# Reading a nanobody interface with an eL8/eL30-family protein

The target is a ribosomal protein eL8/eL30/eS12/Gadd45 domain-containing protein from Gemmatimonadota, possibly just one domain of it. Its site is mostly helical and rich in arginine.

Target sequence: MGQRSDPPRTASRLLRGLGLARRAGQLRVGVDAVQRAIRRSEAAAVVIASDAPPQVQRKLERLLSSHSLPHTVVLDGDRLGRAVGRERVVALAVTEESLGHRVLELARALEG

Starting nanobody (VHH): EVQLVESGGGLVQAGGSLRLSCVASGITIEGLLLAWYRQPPGNERDWVATIYLGRTFYADSVKGRFTVSRDNAKNTLYLQMNSLEPEDTATYYCWDEENDIWGQGTLVTVSS

Predicted complex (target, then binder):
């Protein structure tokens, strides 16, 4: 039986994908920037840290629902922050469609 | 086993052009996220360009001068480098994100 890439490898690919999006100018970082991107119809996908404060997560999820935008809740703010050159980040928006789709695919693979 | 082999590097005068090739074996490159990185002498490896699902992304320093492309029939990734500057001097690497495999690199030296 062949070995599957397991959660640590998939998490690394997800984090690298976020890093690529940032370097390509296709990432918005932080709750306020993410909310602006959603309202301006610039967001293709949103990533929320699993340890985001509950009130932040609920606010973002309501906005996402009202705009019919996909999102994922994964990893944690420290890992997301490091991937994009920050200490801690609880919300990110990918603004390029193909990169956003890839991020969501990788997040789904993490769930198993 | 997956292998990536870069070629096409060399010495070129500022303002000149080069085309780098990265031939893949052991894997079909169609649909993969593939990238070029470069490592200037004495410095860290820097992202140059990425191609994914017909979309291309470039570092600000190379936009308008470099073009990444692929030929799926030849299983080859290309980097066309125009208007070369001495600051482009580096070892250039191709990268297969799916398998996390790097080539051995090809040296580009741009003389003034």
């Amino acid at each position: 039986m062949g070995q599957r890439s397991d959660p640590p490898r998939t998490a690394s690919r997800l984090l690298r994908g976020l890093g690529l999006a940032r370097r390509a100018g296709q990432l918005r970082v932080g709750v306020d920037a993410v909310q602006r991107a959603i309202r301006r119809s610039e967001a293709a996908a949103v990533v929320i840290a699993s340890d985001a404060p509950p009130q932040v997560q609920r606010k973002l999820e309501r906005l996402l629902s009202s705009h019919s935008l996909p999102h994922t809740v994964v990893l944690d703010g420290d890992r997301l922050g490091r991937a994009v050159g920050r200490e801690r980040v609880v919300a990110l928006a990918v603004t390029e469609e193909s990169l956003g789709h890839r991020v969501l695919e990788l997040a789904r693979a993490l769930e198993g | 086993e997956v292998q990536l082999v870069e070629s096409g590097g060399g010495l070129v005068q500022a303002g000149g052009s080069l085309r780098l090739s990265c031939v893949a074996s052991g894997i079909t490159i169609e649909g993969l996220l593939l990238a070029w990185y470069r490592q200037p002498p004495g410095n860290e490896r820097d992202w140059v360009a990425t191609i994914y699902l017909g979309r291309t992304f470039y570092a600000d320093s190379v936009k308008g001068r470099f073009t990444v492309s692929r030929d799926n029939a030849k299983n080859t990734l290309y980097l066309q480098m125009n208007s070369l500057e001495p600051e482009d001097t580096a070892t250039y690497y191709c990268w297969d994100e799916e398998n996390d495999i790097w080539g051995q690199g090809t040296l580009v030296t741009v003389s003034s």

Residues are numbered sequentially along each chain, not by an antibody scheme. Every structure and every change in binding here is computed, not measured.

The target presents R9, R13, R16, L20, R23, A24, S98, L99 and R102 on helices, and E96 on a loop. The binder's CDR3 meets R9, R13, R16 and R102, its CDR2 reaches A24, E96, S98, L99 and R102, and its framework residue W47 lies against L20, R23 and A24. Each step makes one or more swaps in the running best, which at first is the starting nanobody.

## CDR3 and the helical face

Does D100->S enhance predicted binding? No, it reduces it sharply. The binder's D100, in CDR3, rests against the target's R9, and with serine the complex cannot be placed reliably. No salt bridge was modelled there, but a negative charge may still help beside so many arginines.

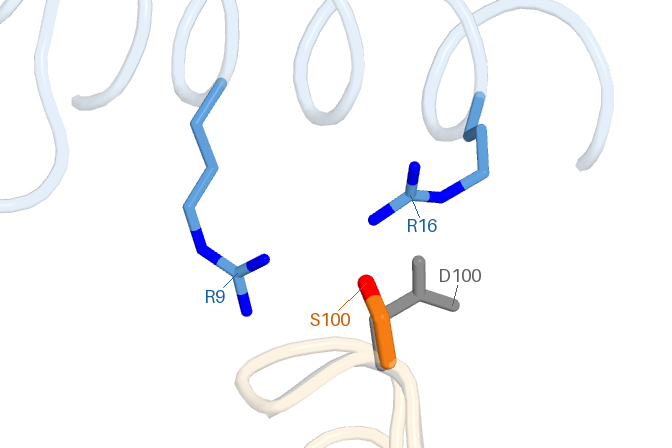
D100->S laid onto the earlier pose, with the old side chain gray, the new one orange and the target's R9 and R16 blue. These views use one predicted model apiece and draw its polar contacts as dashes; a bond that most other predictions lack is treated as absent in the text.

Does L33->E/W95->D gain or lose affinity relative to the running best? It is predicted to lose a great deal. L33, in CDR1, only grazes the target's R102, while W95, in CDR3, lies against the target's R16. Acids might seem natural partners for both, yet no dependable complex emerges. Lost nonpolar surface could be the cause, though the paired swaps cannot be separated here.

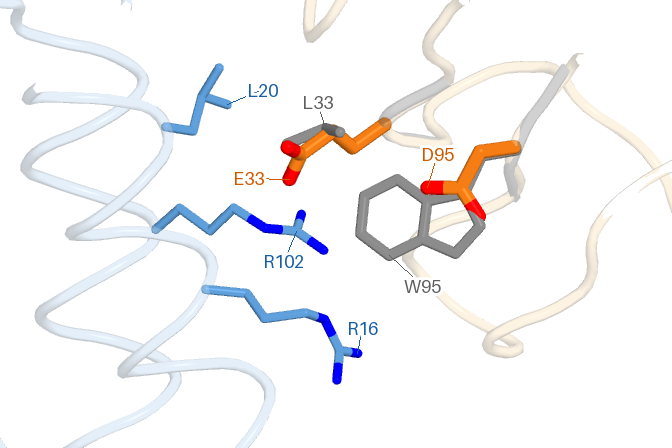
L33->E/W95->D laid onto the earlier pose, near the target's R16, L20 and R102.

Is L33->I/F57->Y a stronger binder, a weaker one, or unchanged? Much weaker, by prediction. F57, in CDR2, sits against the target's A24, E96 and L99. Tyrosine adds only a hydroxyl, and isoleucine only moves a branch, yet the binding arrangement becomes uncertain. One or both positions may need a very exact shape.

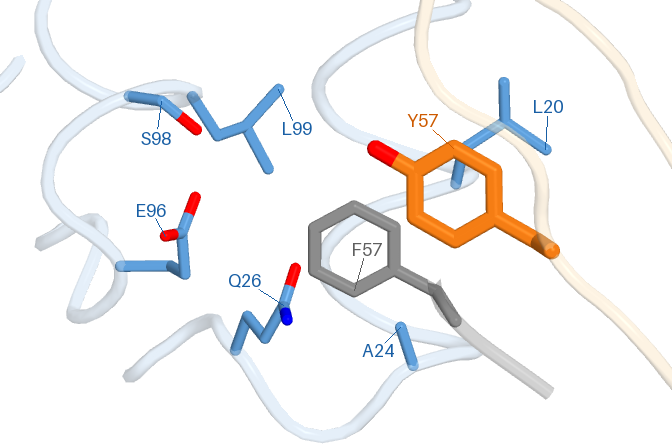
F57->Y near the target's L20, A24, E96 and L99.

Does G54->N/E97->D impair binding? No, it improves predicted binding, and both swaps enter the running best. Position 54, in CDR2, has no lasting contact with the target before or after. In CDR3, E97 formed salt bridges with the target's R13 and R102. D97 keeps these and adds a salt bridge and a backbone hydrogen bond to R16. The shorter acid plausibly sits better among the arginines, although a contribution from N54 cannot be excluded.

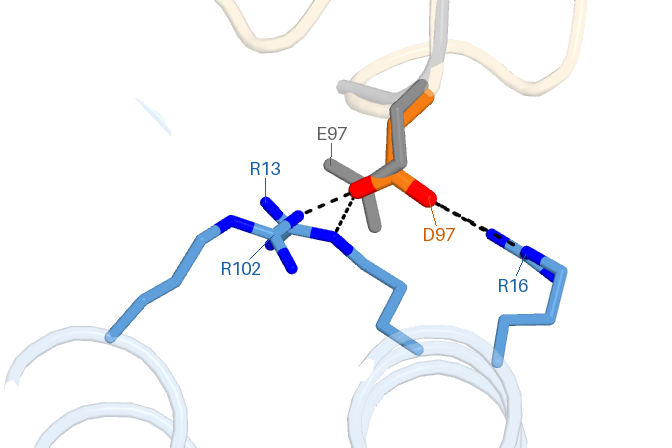
E97->D among the target's R13, R16 and R102.

## Around the target's R102

Does Y52->P reduce the binder's affinity? Yes, the predicted drop is large. Y52, in CDR2, leans on the target's S98 and R102, and the proline variant finds no reliable fit. Proline removes the broad aromatic face and restricts the backbone, and either could unsettle this contact.

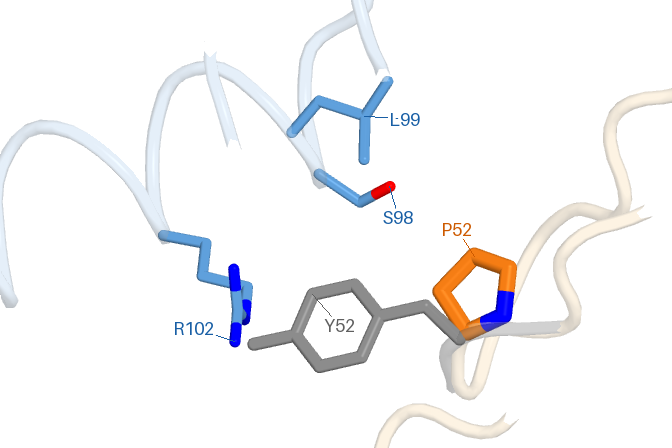
Y52->P laid onto the earlier pose, near the target's S98, L99 and R102.

Where does L33->Q land relative to the running best? Far below it in predicted binding. The binder's L33 now nestles against the target's L20 as well as R102. With glutamine, the model cannot settle on a complex. An amide is probably a poor substitute where leucine meets leucine and the hydrocarbon stem of an arginine.

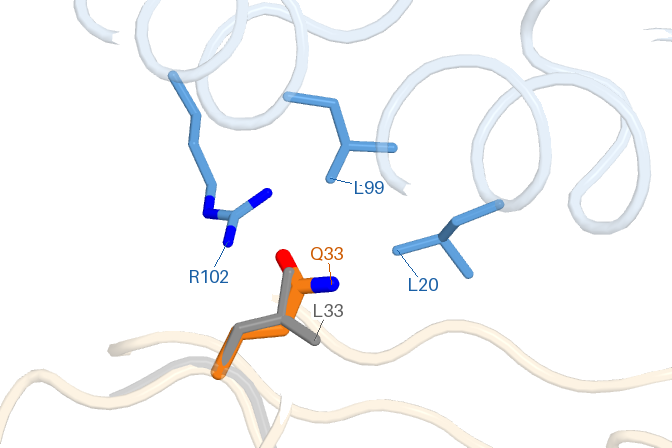
L33->Q laid onto the earlier pose, near the target's L20, L99 and R102.

Does E98->D enhance predicted binding? Yes, it does, and the swap is carried forward. The binder's E98, in CDR3, has a backbone hydrogen bond to the target's R9 and a salt bridge with R13. D98 retains both and also pairs with R102, while the neighbouring D97 gives up its bridge to R13. The charge is unchanged, so the gain likely comes from geometry: the shorter side chain shares out the arginines differently.

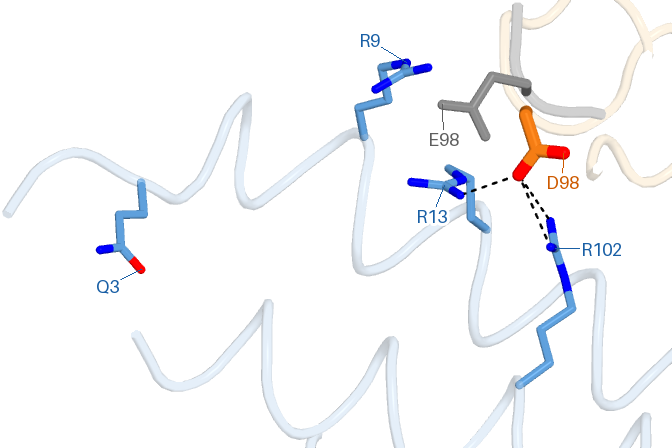
E98->D near the target's R9, R13 and R102.

## CDR2 and the edges of the site

Does R55->Q/F57->D gain or lose affinity? It loses heavily in the prediction. The binder's R55 lies along the target's E96 and forms a salt bridge with it, while F57 covers the target's A24, E96 and L99. The variant has no trustworthy docking position. Removing a positive charge and adding a negative one near E96 could be costly, as could losing the ring.

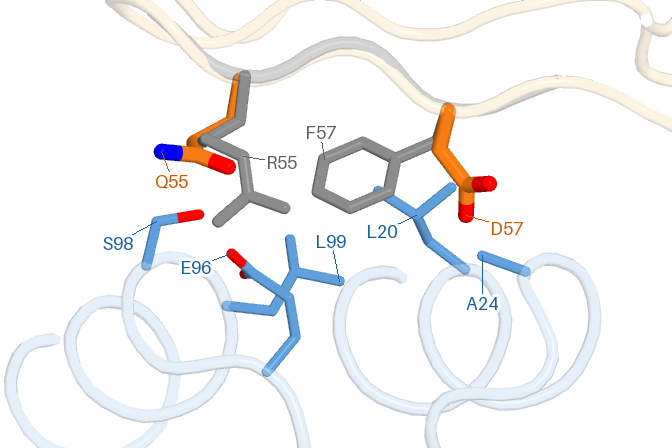
R55->Q/F57->D laid onto the earlier pose, near the target's A24, E96 and L99.

Would you sort T28->P/N99->Y as stronger, weaker or unchanged? It is predicted to be a far weaker binder. Position 28, in CDR1, makes no persistent target contact as either residue. The binder's N99, in CDR3, only brushes the target's R9, whereas Y99 rests against the target's Q3. These contacts do not explain so large a loss.

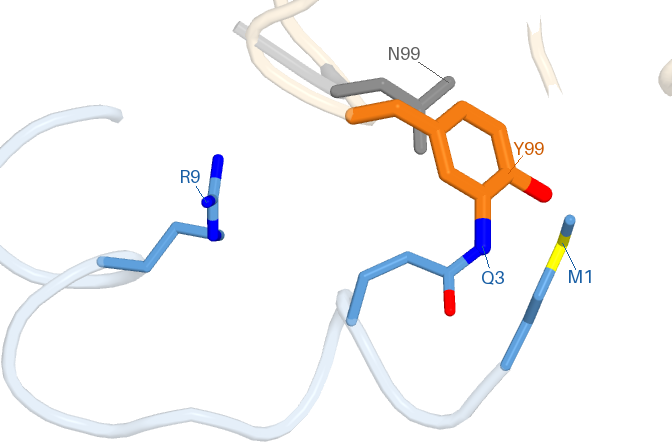
N99->Y near the target's M1, Q3 and R9.

Does Y52->T impair binding? Yes, modelled binding is badly impaired. The binder's Y52 lay against the target's S98 and R102, and with threonine the complex is no longer well defined. Threonine keeps a hydroxyl and lacks proline's backbone constraint, so the common problem with these two swaps seems to be the missing ring and its reach.

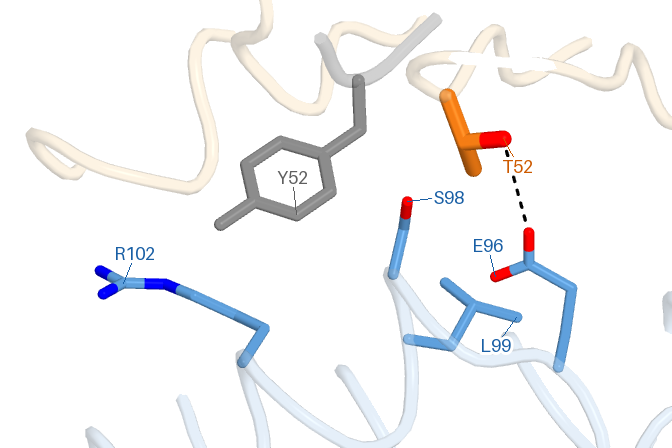
Y52->T near the target's E96, S98, L99 and R102.

Does T50->I/R55->S reduce affinity? Yes, it is expected to reduce it greatly. T50, in CDR2, touches the target's L20, and R55 pairs with the target's E96. No convincing complex is found for the variant. Serine cannot make that salt bridge, and isoleucine, though suitably nonpolar, may crowd L20. Either swap could be responsible.

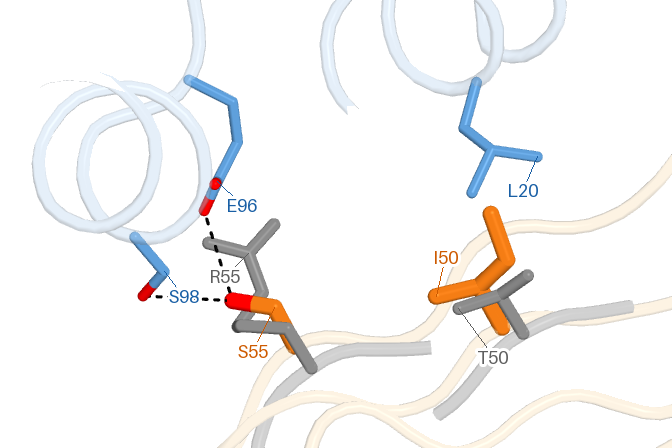
T50->I/R55->S near the target's L20, E96 and S98.

## The nonpolar patch and the arginines beside it

Where does L33->G/D98->A land? Far below the running best in predicted affinity. The binder's L33 lay against the target's L20 and R102, and its D98 engaged R9, R13 and R102. The nanobody now docks differently, and neither G33 nor A98 keeps a regular contact. Stripping both a nonpolar contact and a charged anchor may leave too little to hold the original orientation.

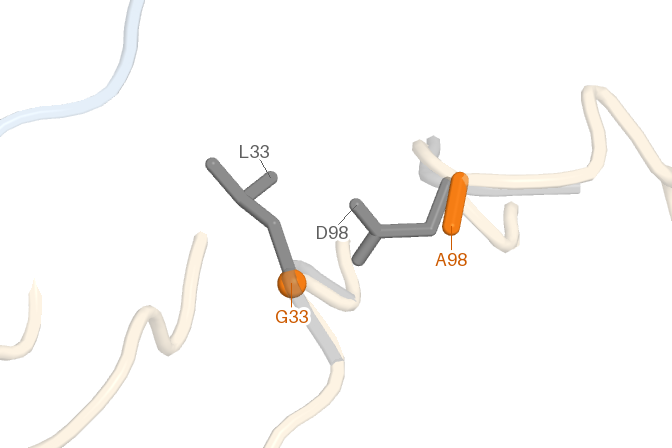
L33->G/D98->A with the old binder laid onto the new pose, where no target residue is close enough to be drawn.

Does F57->L enhance predicted binding? No, it reduces it greatly. The binder's F57 spans the target's A24, E96 and L99, and with leucine the placement becomes unreliable. Leucine is nonpolar too, so that property alone appears insufficient. Phenylalanine's size and flat shape probably matter.

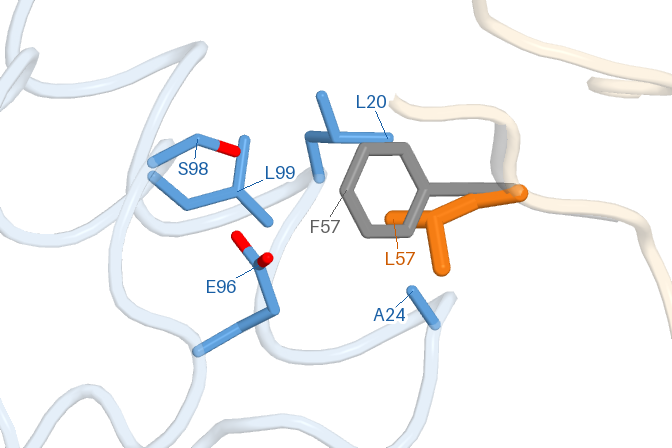
F57->L laid onto the earlier pose, near the target's A24, E96 and L99.

Does D98->G gain or lose affinity? It suffers a large predicted loss. The binder's D98 made salt bridges with the target's R13 and R102 and a backbone hydrogen bond to R9. G98 holds no consistent contact, and the nanobody takes up another pose. A single swap is enough for this, suggesting that the acid helps fix the whole binder's orientation.

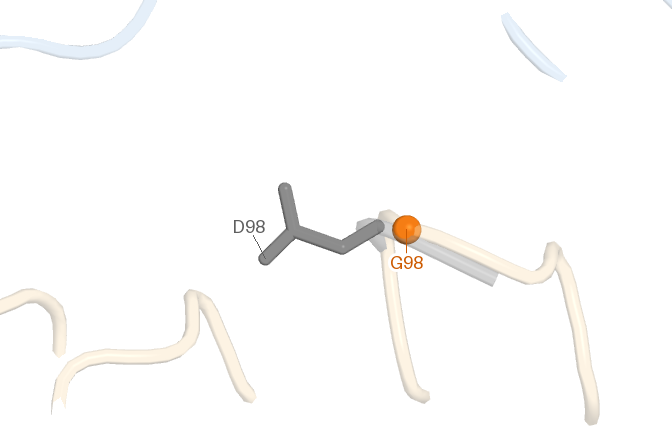
D98->G with the old binder laid onto the new pose, where no target residue is close enough to be drawn.

Does L33->Y/D97->Q belong with the stronger, weaker or unchanged binders? With the much weaker ones, as modelled. The binder's L33 fitted against the target's L20 and R102, and its D97 formed salt bridges with R16 and R102, plus a backbone hydrogen bond to R16. The variant yields no credible arrangement. Tyrosine may be too bulky and glutamine lacks the charge, but their separate effects are unknown.

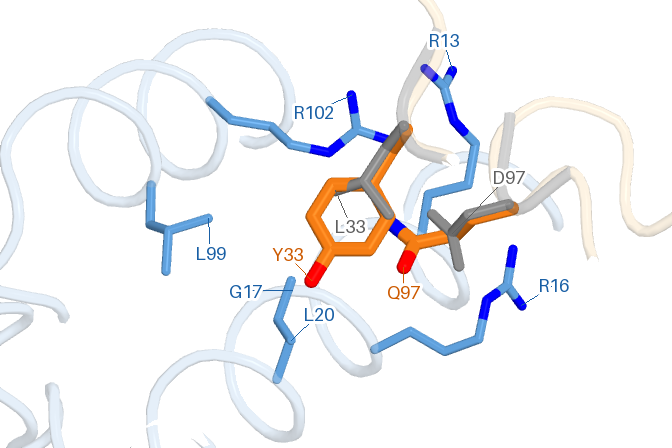
L33->Y/D97->Q laid onto the earlier pose, near the target's R13, R16, L20 and R102.

Does L33->E impair binding? Yes, predicted binding is severely impaired. Leucine's contacts with the target's L20 and R102 give way to an unresolved complex. Glutamate is damaging here even without the W95->D that accompanied it earlier. Despite the nearby arginine, this position seems to call for a fitted nonpolar side chain rather than an opposite charge.

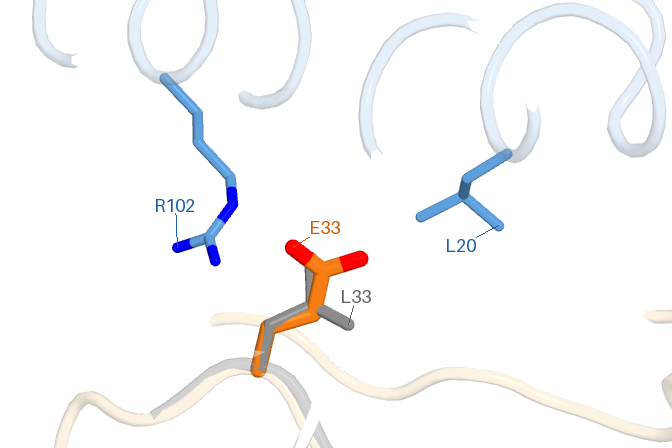
L33->E laid onto the earlier pose, near the target's L20 and R102.

## The ring contacts and their neighbours

Does Y52->M/W95->L reduce affinity? Yes, by a wide predicted margin. The binder's Y52 lay against the target's S98 and R102, and its W95 against R16. With both rings gone, the model offers no firm placement. Aromatic faces often suit arginine's flat, charged end, which methionine and leucine may match poorly. The result agrees with the other swaps at 52 but does not isolate W95.

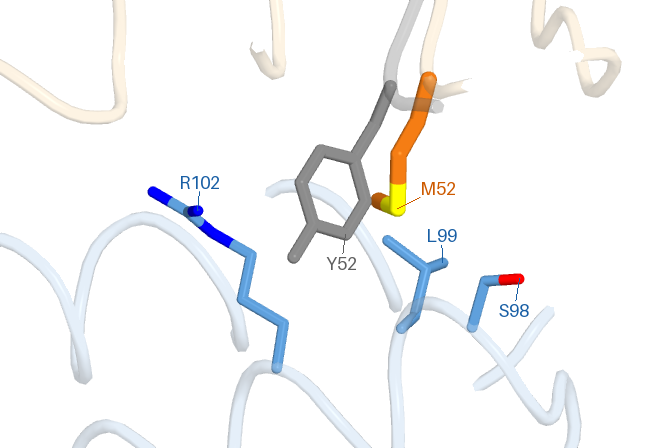
Y52->M near the target's S98, L99 and R102.

Where does D97->Y land relative to the running best? Far below it in computed binding. The binder's D97 paired with the target's R16 and R102, and the tyrosine variant has no dependable fit. A ring may suit an arginine elsewhere, but here it removes the salt bridges and adds bulk. This position appears to need an acid.

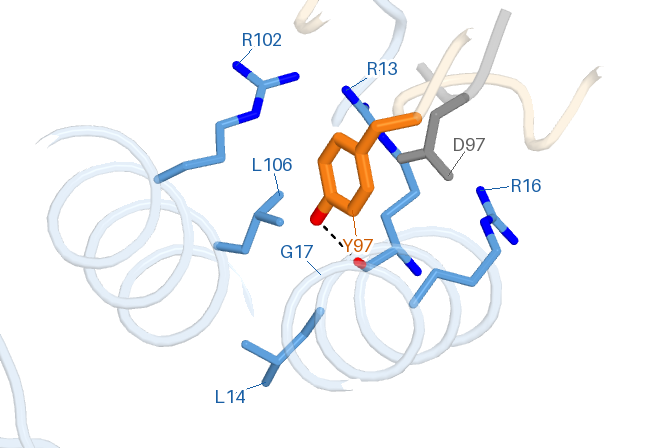
D97->Y near the target's R13, R16 and R102.

Does T50->Y/F57->L enhance predicted binding? No, it reduces it steeply. The binder's T50 touched the target's L20, and its F57 covered A24, E96 and L99. The variant's binding position is uncertain. F57->L was already very costly alone, so we learn only that tyrosine at 50 does not make up for it.

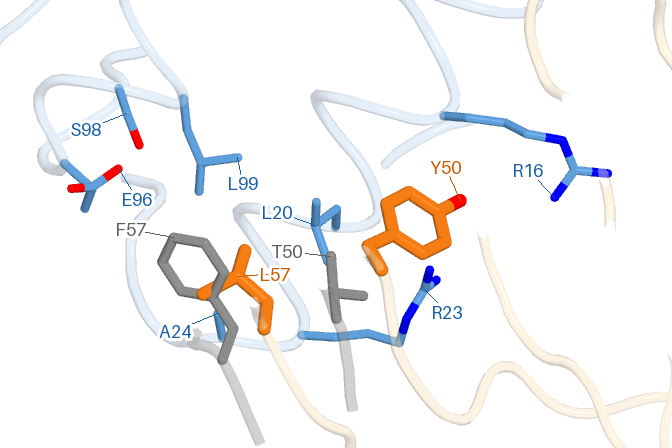
T50->Y/F57->L near the target's L20, A24, E96 and L99.

## The whole interface

The best design overall carries G54->N/E97->D/E98->D. It is predicted to bind far better than the starting nanobody, and its interface is modelled with confidence.

Its sequence: EVQLVESGGGLVQAGGSLRLSCVASGITIEGLLLAWYRQPPGNERDWVATIYLNRTFYADSVKGRFTVSRDNAKNTLYLQMNSLEPEDTATYYCWDDDNDIWGQGTLVTVSS

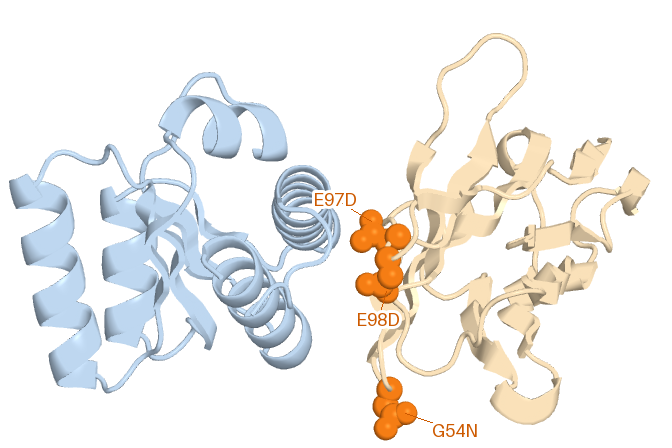
The final complex, with the target pale blue, the binder pale orange and the side chains that differ from the start as orange spheres.

What does this target want from a binder? The predictions favor short acids in CDR3 facing its arginines. The binder's D97 pairs with the target's R16 and R102, and its D98 with R13 and R102, supported by backbone hydrogen bonds to R16 and R9 respectively. Aspartate is preferred to glutamate at 98 and probably at 97, where it arrived together with N54. The binder's D100 is also worth keeping.

Beside these charges, the predictions favor closely fitted packing: the binder's L33 against the target's L20 and R102, its Y52 against S98 and R102, and its F57 against A24, E96 and L99. The binder's W95 on the target's R16, T50 on L20 and R55 paired with E96 look useful too, though each was changed only in combination. Framework residues W47, against the target's L20, R23 and A24, and Y37, hydrogen-bonded to R23, complete the interface but were never varied.

The predictions argue against neutralizing the binder's acids at 97, 98 and 100, making position 33 polar, or removing the rings at 52 and 57. An arginine-rich site does not welcome an acid everywhere: the favored design keeps its nonpolar contacts and refines the reach of charges it already has.